Substitutions at the interface of a nanobody designed against Darcynin 2

Target, bacterial Darcynin 2: MNIIQIVLLEFYPSWLALPRERRRAYAQGLEEIIAKHPDVKVRFCDSEAFPGSNFTDFLICETENLKSYHFMWEEIRDSTPYTQGYFKIKDVIMGAENAFQSYEKENLNL

Starting nanobody (VHH): EVQLVESGGGLVKPGGSLRLSCAASGFTFSGSAMAWFRQAPGKEREFVSKIYPTGYAVYADSVKGRFTISRDNAKNSLYLQMNSLRAEDTAVYYCARPQGLFSGEPEIWGQGTLVTVSS

The predicted pose of the binder on its target:
Amino acid sequence: MNIIQIVLLEFYPSWLALPRERRRAYAQGLEEIIAKHPDVKVRFCDSEAFPGSNFTDFLICETENLKSYHFMWEEIRDSTPYTQGYFKIKDVIMGAENAFQSYEKENLNL
Amino acid sequence: EVQLVESGGGLVKPGGSLRLSCAASGFTFSGSAMAWFRQAPGKEREFVSKIYPTGYAVYADSVKGRFTISRDNAKNSLYLQMNSLRAEDTAVYYCARPQGLFSGEPEIWGQGTLVTVSS
């Protein structure tokens, strides 16, 4: 069963104040952490230009292995851009994809 | 200005090997992730491999176990060792500097080097 996680992020003005090459290096480090967990698929979306958002960015994550998702986030929380306070997790929305359809097929034989 | 220059392409028989090189200049190579892409005739450019500054490497499924990406930060050079080559590997191979966190295609590309795998 595939689990979807929508992770709302806030990147602070201190992140934007970093030199562009510093931001590139930090971003590549975060990407490397994610790449080490290939069973977690991750898409990064910038929402700062869209009115009404109470967050600057969000991730769409999906996996059938929540242990990998958890370990990925343990590594991200240990990373320099997180520990220096350049961004934080504002909220997480989790759901099981097609869970009702799976229930109907497996338990109700429909 | 940023420059990426590939070399090492050529004609090789199936099952053979080639080593591609990319000479980089105009940026801090040791602090940048680097990538290889390829484009077969009539197809879109596709990802082959990426290497991070730490040496951690990722590969497309189609090349895992046959290709090895490496870097030499002292020489500002990126390499792709290609073993057990197949006809499907025929393409122009491009060295690339990725643009950032999950952003689209790299903006910095080399000129490409042609690899032909044919009997």

The site on the target is mostly helical. It runs from a basic patch of Arg20, Arg23 and Arg24, past Ala27 and Gln28, to the acidic pair Glu31 and Glu32 and on to Ala35 and Lys36. Alongside, the target's helical residues Trp15, Leu30 and Ile34 and strand residues Phe11, Val42, Phe44 and Leu59 offer a hydrophobic surface.

All structures here are modelled, and every effect on binding is a prediction drawn from them, not a measurement. Residues are numbered sequentially along each chain, without an antibody numbering scheme. Each candidate carries substitutions in the binder and is compared with the reference, the best design so far, from which it is made.

1. Tyr52→Asn in CDR2 ranks far worse than the starting design. The tyrosine lies against target Glu31, Glu32 and Ala35, whereas the asparagine variant cannot be placed on the target with confidence. A short, polar amide probably cannot replace the broad surface that a ring presents to the helix. The starting design remains the reference.

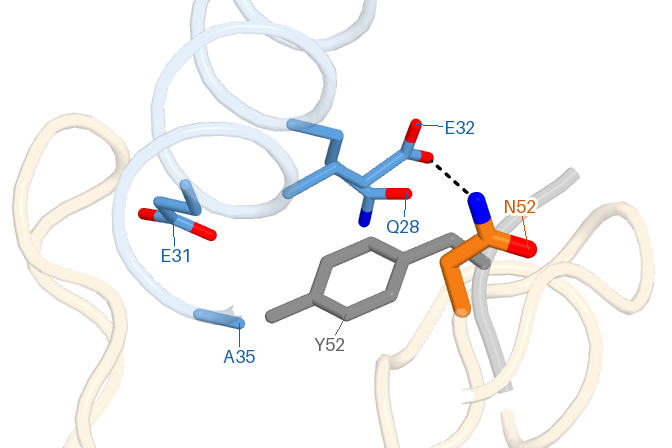
Binder Tyr52→Asn, with the old side chain in gray, the new one in orange, and target Gln28, Glu31, Glu32 and Ala35 in blue. In every panel, a dashed line is a polar contact in that particular model; the text goes by what most predictions agree on, which may be fewer bonds.

2. Arg97→Asp in CDR3 leaves the ranking essentially unchanged. The arginine forms a salt bridge with target Glu21 but sits near the like charge of target Arg24. Aspartate pairs with that Arg24 instead, and binder Leu101 gains a backbone hydrogen bond to target Glu31. Exchanging one ion pair for another appears to be an even trade, and Arg97 stays.

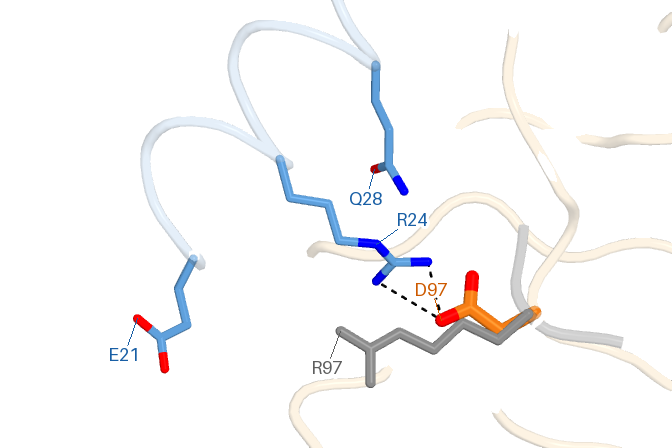
Binder Arg97→Asp beside target Glu21, Arg24 and Gln28.

3. Lys50→Pro and Thr54→Asn, both in CDR2, are strongly disfavored by the calculation. In the reference, Lys50 makes a salt bridge with target Glu31, while Thr54 rests on target Glu32 and hydrogen-bonds to it. The candidate has no reliable binding geometry and is dropped. Proline removes the charge and may distort the backbone, but its effect cannot be separated from that of the asparagine.

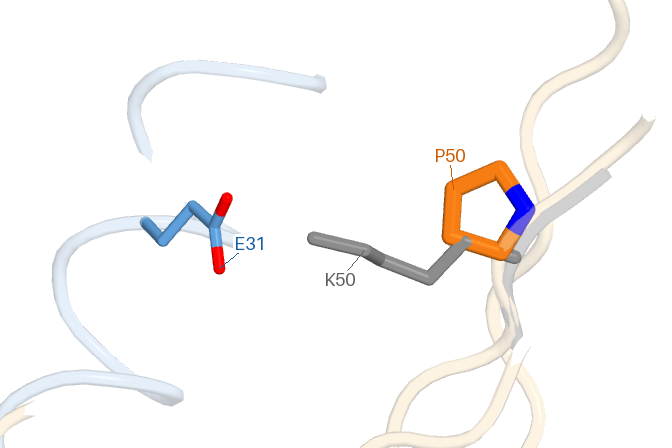
Binder Lys50→Pro near target Glu31, with the variant laid onto the reference pose.

4. With Tyr52→Phe, the modelled interface improves. Phenylalanine covers the same target residues as tyrosine, Glu31, Glu32 and Ala35, and binder Gly31 gains a backbone hydrogen bond to target Gln28. Taken with the asparagine result, this suggests that the ring is the useful part, and that the alanine and the aliphatic stems of the glutamates suit it better without a hydroxyl. This candidate becomes the reference.

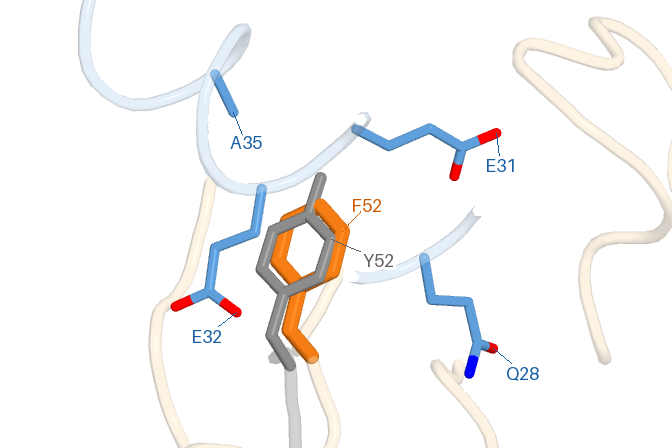
Binder Tyr52→Phe with target Gln28, Glu31, Glu32 and Ala35.

5. Thr54→Lys in CDR2 with Phe102→Ile in CDR3 has a strongly negative predicted effect. Before the change, Thr54 hydrogen-bonds to target Glu32, and Phe102 contacts target Glu31, Ile34 and Phe44, with a backbone hydrogen bond to that Glu31. Afterwards, no confident complex emerges. Lysine may be too long despite its complementary charge, or isoleucine may fit the hydrophobic surface poorly. Neither is kept.

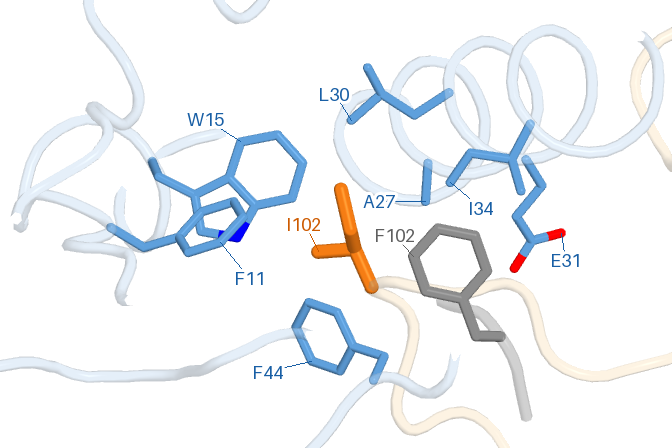
Binder Phe102→Ile, superimposed on the reference pose, among target Phe11, Trp15, Ala27, Leu30, Glu31, Ile34 and Phe44.

6. Ala33→Ile in CDR1 and Leu101→Met in CDR3 are together predicted to improve binding. Ile33 keeps alanine's packing and backbone hydrogen bond with target Gln28. Met101 still lies on target Glu31 and Phe44, exchanges target Ala27 for Ile34, and adds a backbone hydrogen bond to the same Glu31. Binder Glu105 also gains a salt bridge with target Arg24. Either isoleucine's extra bulk or methionine's flexibility could be responsible, and both pass into the new reference.

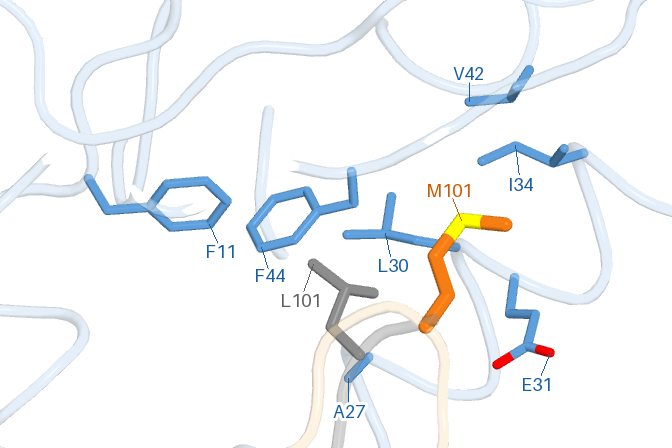
Binder Leu101→Met among target Phe11, Ala27, Leu30, Glu31, Ile34, Val42 and Phe44.

7. The combination of Ile33→Thr, Phe52→Trp and Tyr56→Gly ranks far worse. In the reference these residues line the target helix: Ile33 at Gln28, Phe52 over Glu31, Glu32 and Ala35, and Tyr56 over Glu32, Ala35 and Lys36. The candidate's placement is uncertain, so its contacts cannot be read. Glycine removes a whole ring and tryptophan may crowd the helix, but no single cause is isolated. The reference stands.

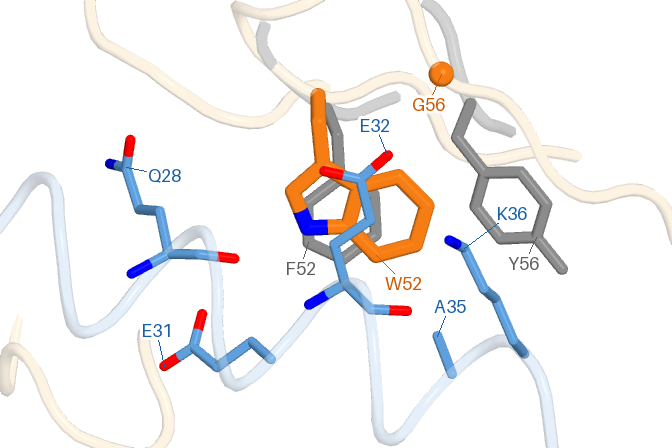
Binder Phe52→Trp and Tyr56→Gly with target Gln28, Glu31, Glu32, Ala35 and Lys36.

8. For Thr54→Ser with Tyr56→Phe in CDR2, the predicted effect is about neutral. Serine preserves the hydrogen bond to target Glu32 but loses threonine's packing against it. Phe56 meets target Glu32, Ala35 and Lys36 just as tyrosine does. The threonine methyl and tyrosine hydroxyl therefore seem dispensable, unless their effects cancel. The pair is not adopted.

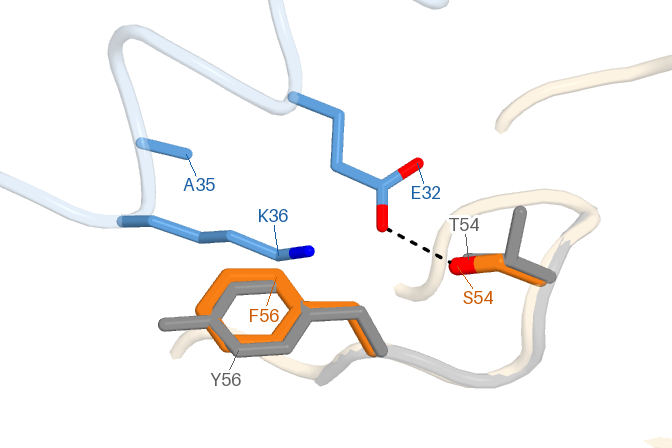
Binder Tyr56→Phe and Thr54→Ser beside target Glu32, Ala35 and Lys36.

9. Pro53→Tyr in CDR2 is predicted to impair binding. Both side chains only graze target Gln28, so the contacts do not explain the result. Proline may help hold the loop in a shape that presents the neighboring binder residues Phe52 and Thr54, and it is retained.

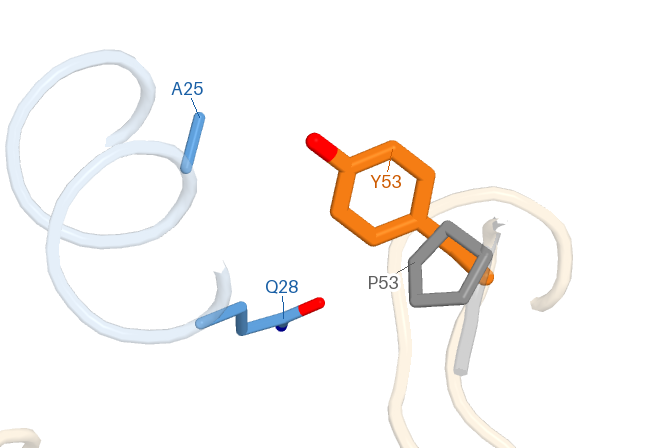
Binder Pro53→Tyr near target Ala25 and Gln28.

10. With Tyr56→Val and Phe102→Lys, the modelled interface deteriorates sharply. Valine reaches only target Glu32, giving up Ala35 and Lys36. Phe102 lies against target Ala27, Leu30, Glu31, Ile34 and Phe44, whereas lysine runs past target Phe11, Trp15 and Phe44 to form a salt bridge with Asp57. Binder Met101 gains contact with target Leu30. These gains are plausibly outweighed by the smaller side chain at 56, the cost of placing a charge among aromatic rings, or both. The reference is unchanged.

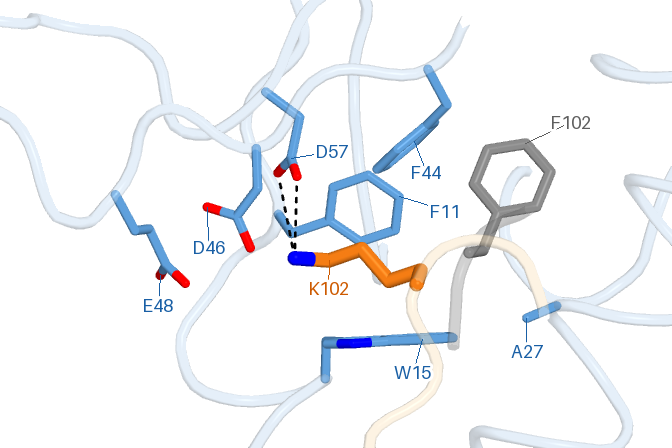
Binder Phe102→Lys with target Phe11, Trp15, Ala27, Phe44, Asp46, Glu48 and Asp57.

11. Ser32→Phe, Tyr56→Phe and Ser103→Val, one in each CDR, are jointly favored by the calculation. Binder Phe32 rests against target Arg24, which serine hardly reaches. Val103 settles on target Ala27, where serine has no stable contact, and Phe56 maintains the packing on target Glu32, Ala35 and Lys36. Meanwhile, binder Met101 loses its packing on target Ile34, as does binder Phe102 on target Glu31. The new nonpolar contacts are a plausible source of the gain, although no substitution is tested alone. All three are carried forward.

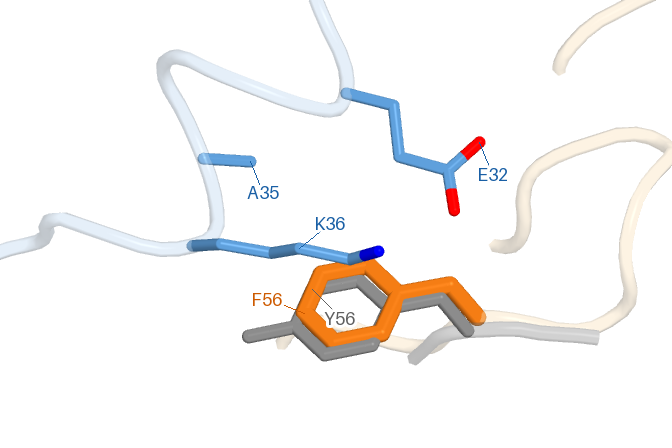
Binder Tyr56→Phe alongside target Glu32, Ala35 and Lys36.

12. Phe52→Tyr, which restores the starting residue, ranks worse than the new reference. Either ring contacts target Glu31, Glu32 and Ala35, and binder Phe102 even regains its packing on that Glu31, so lost contacts are not the explanation. The result agrees with candidate 4 and may reflect the cost of partly burying a hydroxyl. Phe52 stays.

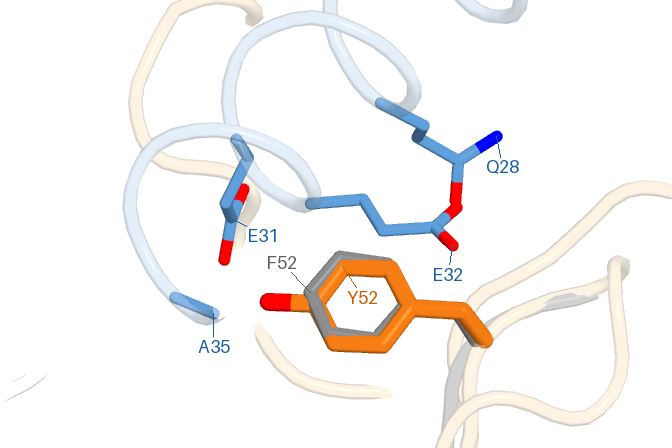
Binder Phe52→Tyr with target Gln28, Glu31, Glu32 and Ala35.

13. Val58→Trp in CDR2 with Phe102→Met in CDR3 has a negative predicted effect. Position 58 remains peripheral: valine brushes target Ala35, and tryptophan only skims target Ala35 and Pro38. Met102 keeps target Phe11, Ala27, Leu30 and Phe44 but trades Ile34 for Trp15, while binder Met101 picks up target Ile34. A flexible chain may fill this space less well than a rigid ring, though the added tryptophan could also contribute. The candidate is set aside.

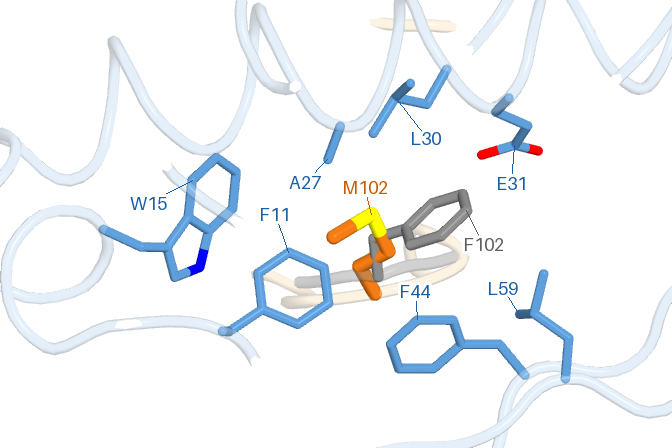
Binder Phe102→Met among target Phe11, Trp15, Ala27, Leu30, Glu31, Phe44 and Leu59.

14. Gln99→Pro in CDR3 is neither favored nor disfavored to any clear degree. Neither residue makes a persistent contact with the target. The loop apparently accommodates proline's restricted backbone without benefiting from it, and the reference keeps glutamine.

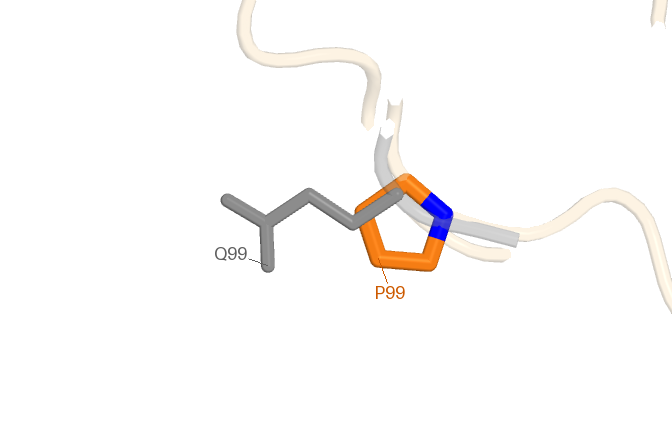
Binder Gln99→Pro, with no target residue near enough to be drawn.

15. Gly31→Asp in CDR1 ranks about level with the reference. The glycine backbone hydrogen-bonds to target Arg24 and Gln28. Aspartate keeps the bond to Gln28 and engages Arg24 through a salt bridge instead. As in candidate 2, a new ion pair with this arginine replaces an existing polar interaction, which may be why little changes. Gly31 is retained.

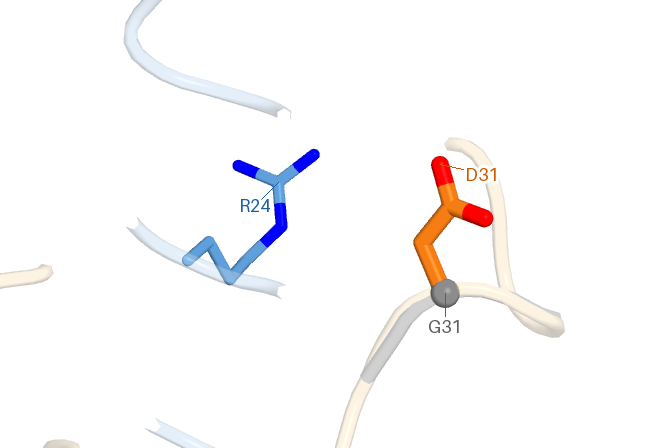
Binder Gly31→Asp next to target Arg24.

16. Gly31→Tyr, Phe56→Asp and Met101→Trp together are predicted to impair binding severely. In the reference, Gly31 bonds through its backbone to target Arg24 and Gln28, Phe56 covers target Glu32, Ala35 and Lys36, and Met101 sits on target Glu31 and Phe44. The candidate yields no dependable arrangement on the target. Aspartate could be repelled by target Glu32, and either large ring could lack room, but these causes remain unresolved. None of the substitutions is kept.

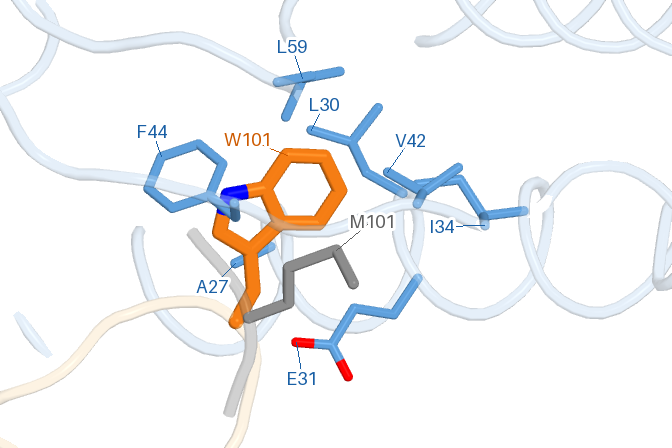
Binder Met101→Trp with target Ala27, Leu30, Glu31, Ile34, Val42, Phe44 and Leu59.

The best design overall is candidate 11, which ranks far better than the start and has a confidently predicted interface. It carries Ser32→Phe, Ala33→Ile, Tyr52→Phe, Tyr56→Phe, Leu101→Met and Ser103→Val.

Final sequence: EVQLVESGGGLVKPGGSLRLSCAASGFTFSGFIMAWFRQAPGKEREFVSKIFPTGFAVYADSVKGRFTISRDNAKNSLYLQMNSLRAEDTAVYYCARPQGMFVGEPEIWGQGTLVTVSS

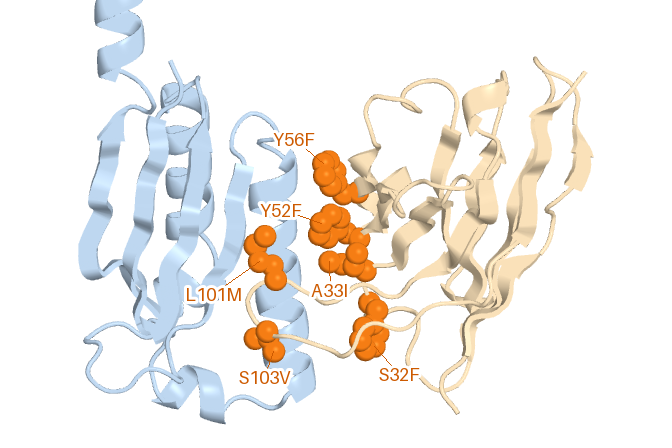
The whole final complex, with the target in pale blue, the binder in pale orange, and side chains that differ from the start as orange spheres.

Against this target, the predictions favor nonpolar side chains laid along the helix, even over its charged residues, supported by well-placed polar bonds. In CDR2, the clearest preference is for phenylalanine at binder position 52, ahead of tyrosine and far ahead of asparagine. The better designs also keep an aromatic ring at 56, proline at 53, Lys50 paired with target Glu31, and a small hydroxyl side chain at 54 bonded to target Glu32.

In CDR3, the favored arrangement sets binder Phe102 against target Phe11, Ala27, Leu30, Ile34 and Phe44, flanked by the binder's hydrophobic Met101 and Val103. In CDR1, binder Phe32 covers target Arg24 and binder Ile33 covers target Gln28, with backbone hydrogen bonds from positions 31 and 33. Support for these CDR1 and CDR3 side chains comes only from combined substitutions.

The predictions argue against losing the ring at 52 or putting tyrosine in place of Pro53. Every candidate that removes the ring at 56, replaces Phe102 or replaces Lys50 also ranks worse, though always with other substitutions present. Aspartates at binder positions 31 and 97 bring no clear predicted gain, so a new salt bridge is not in itself a sign of a better design.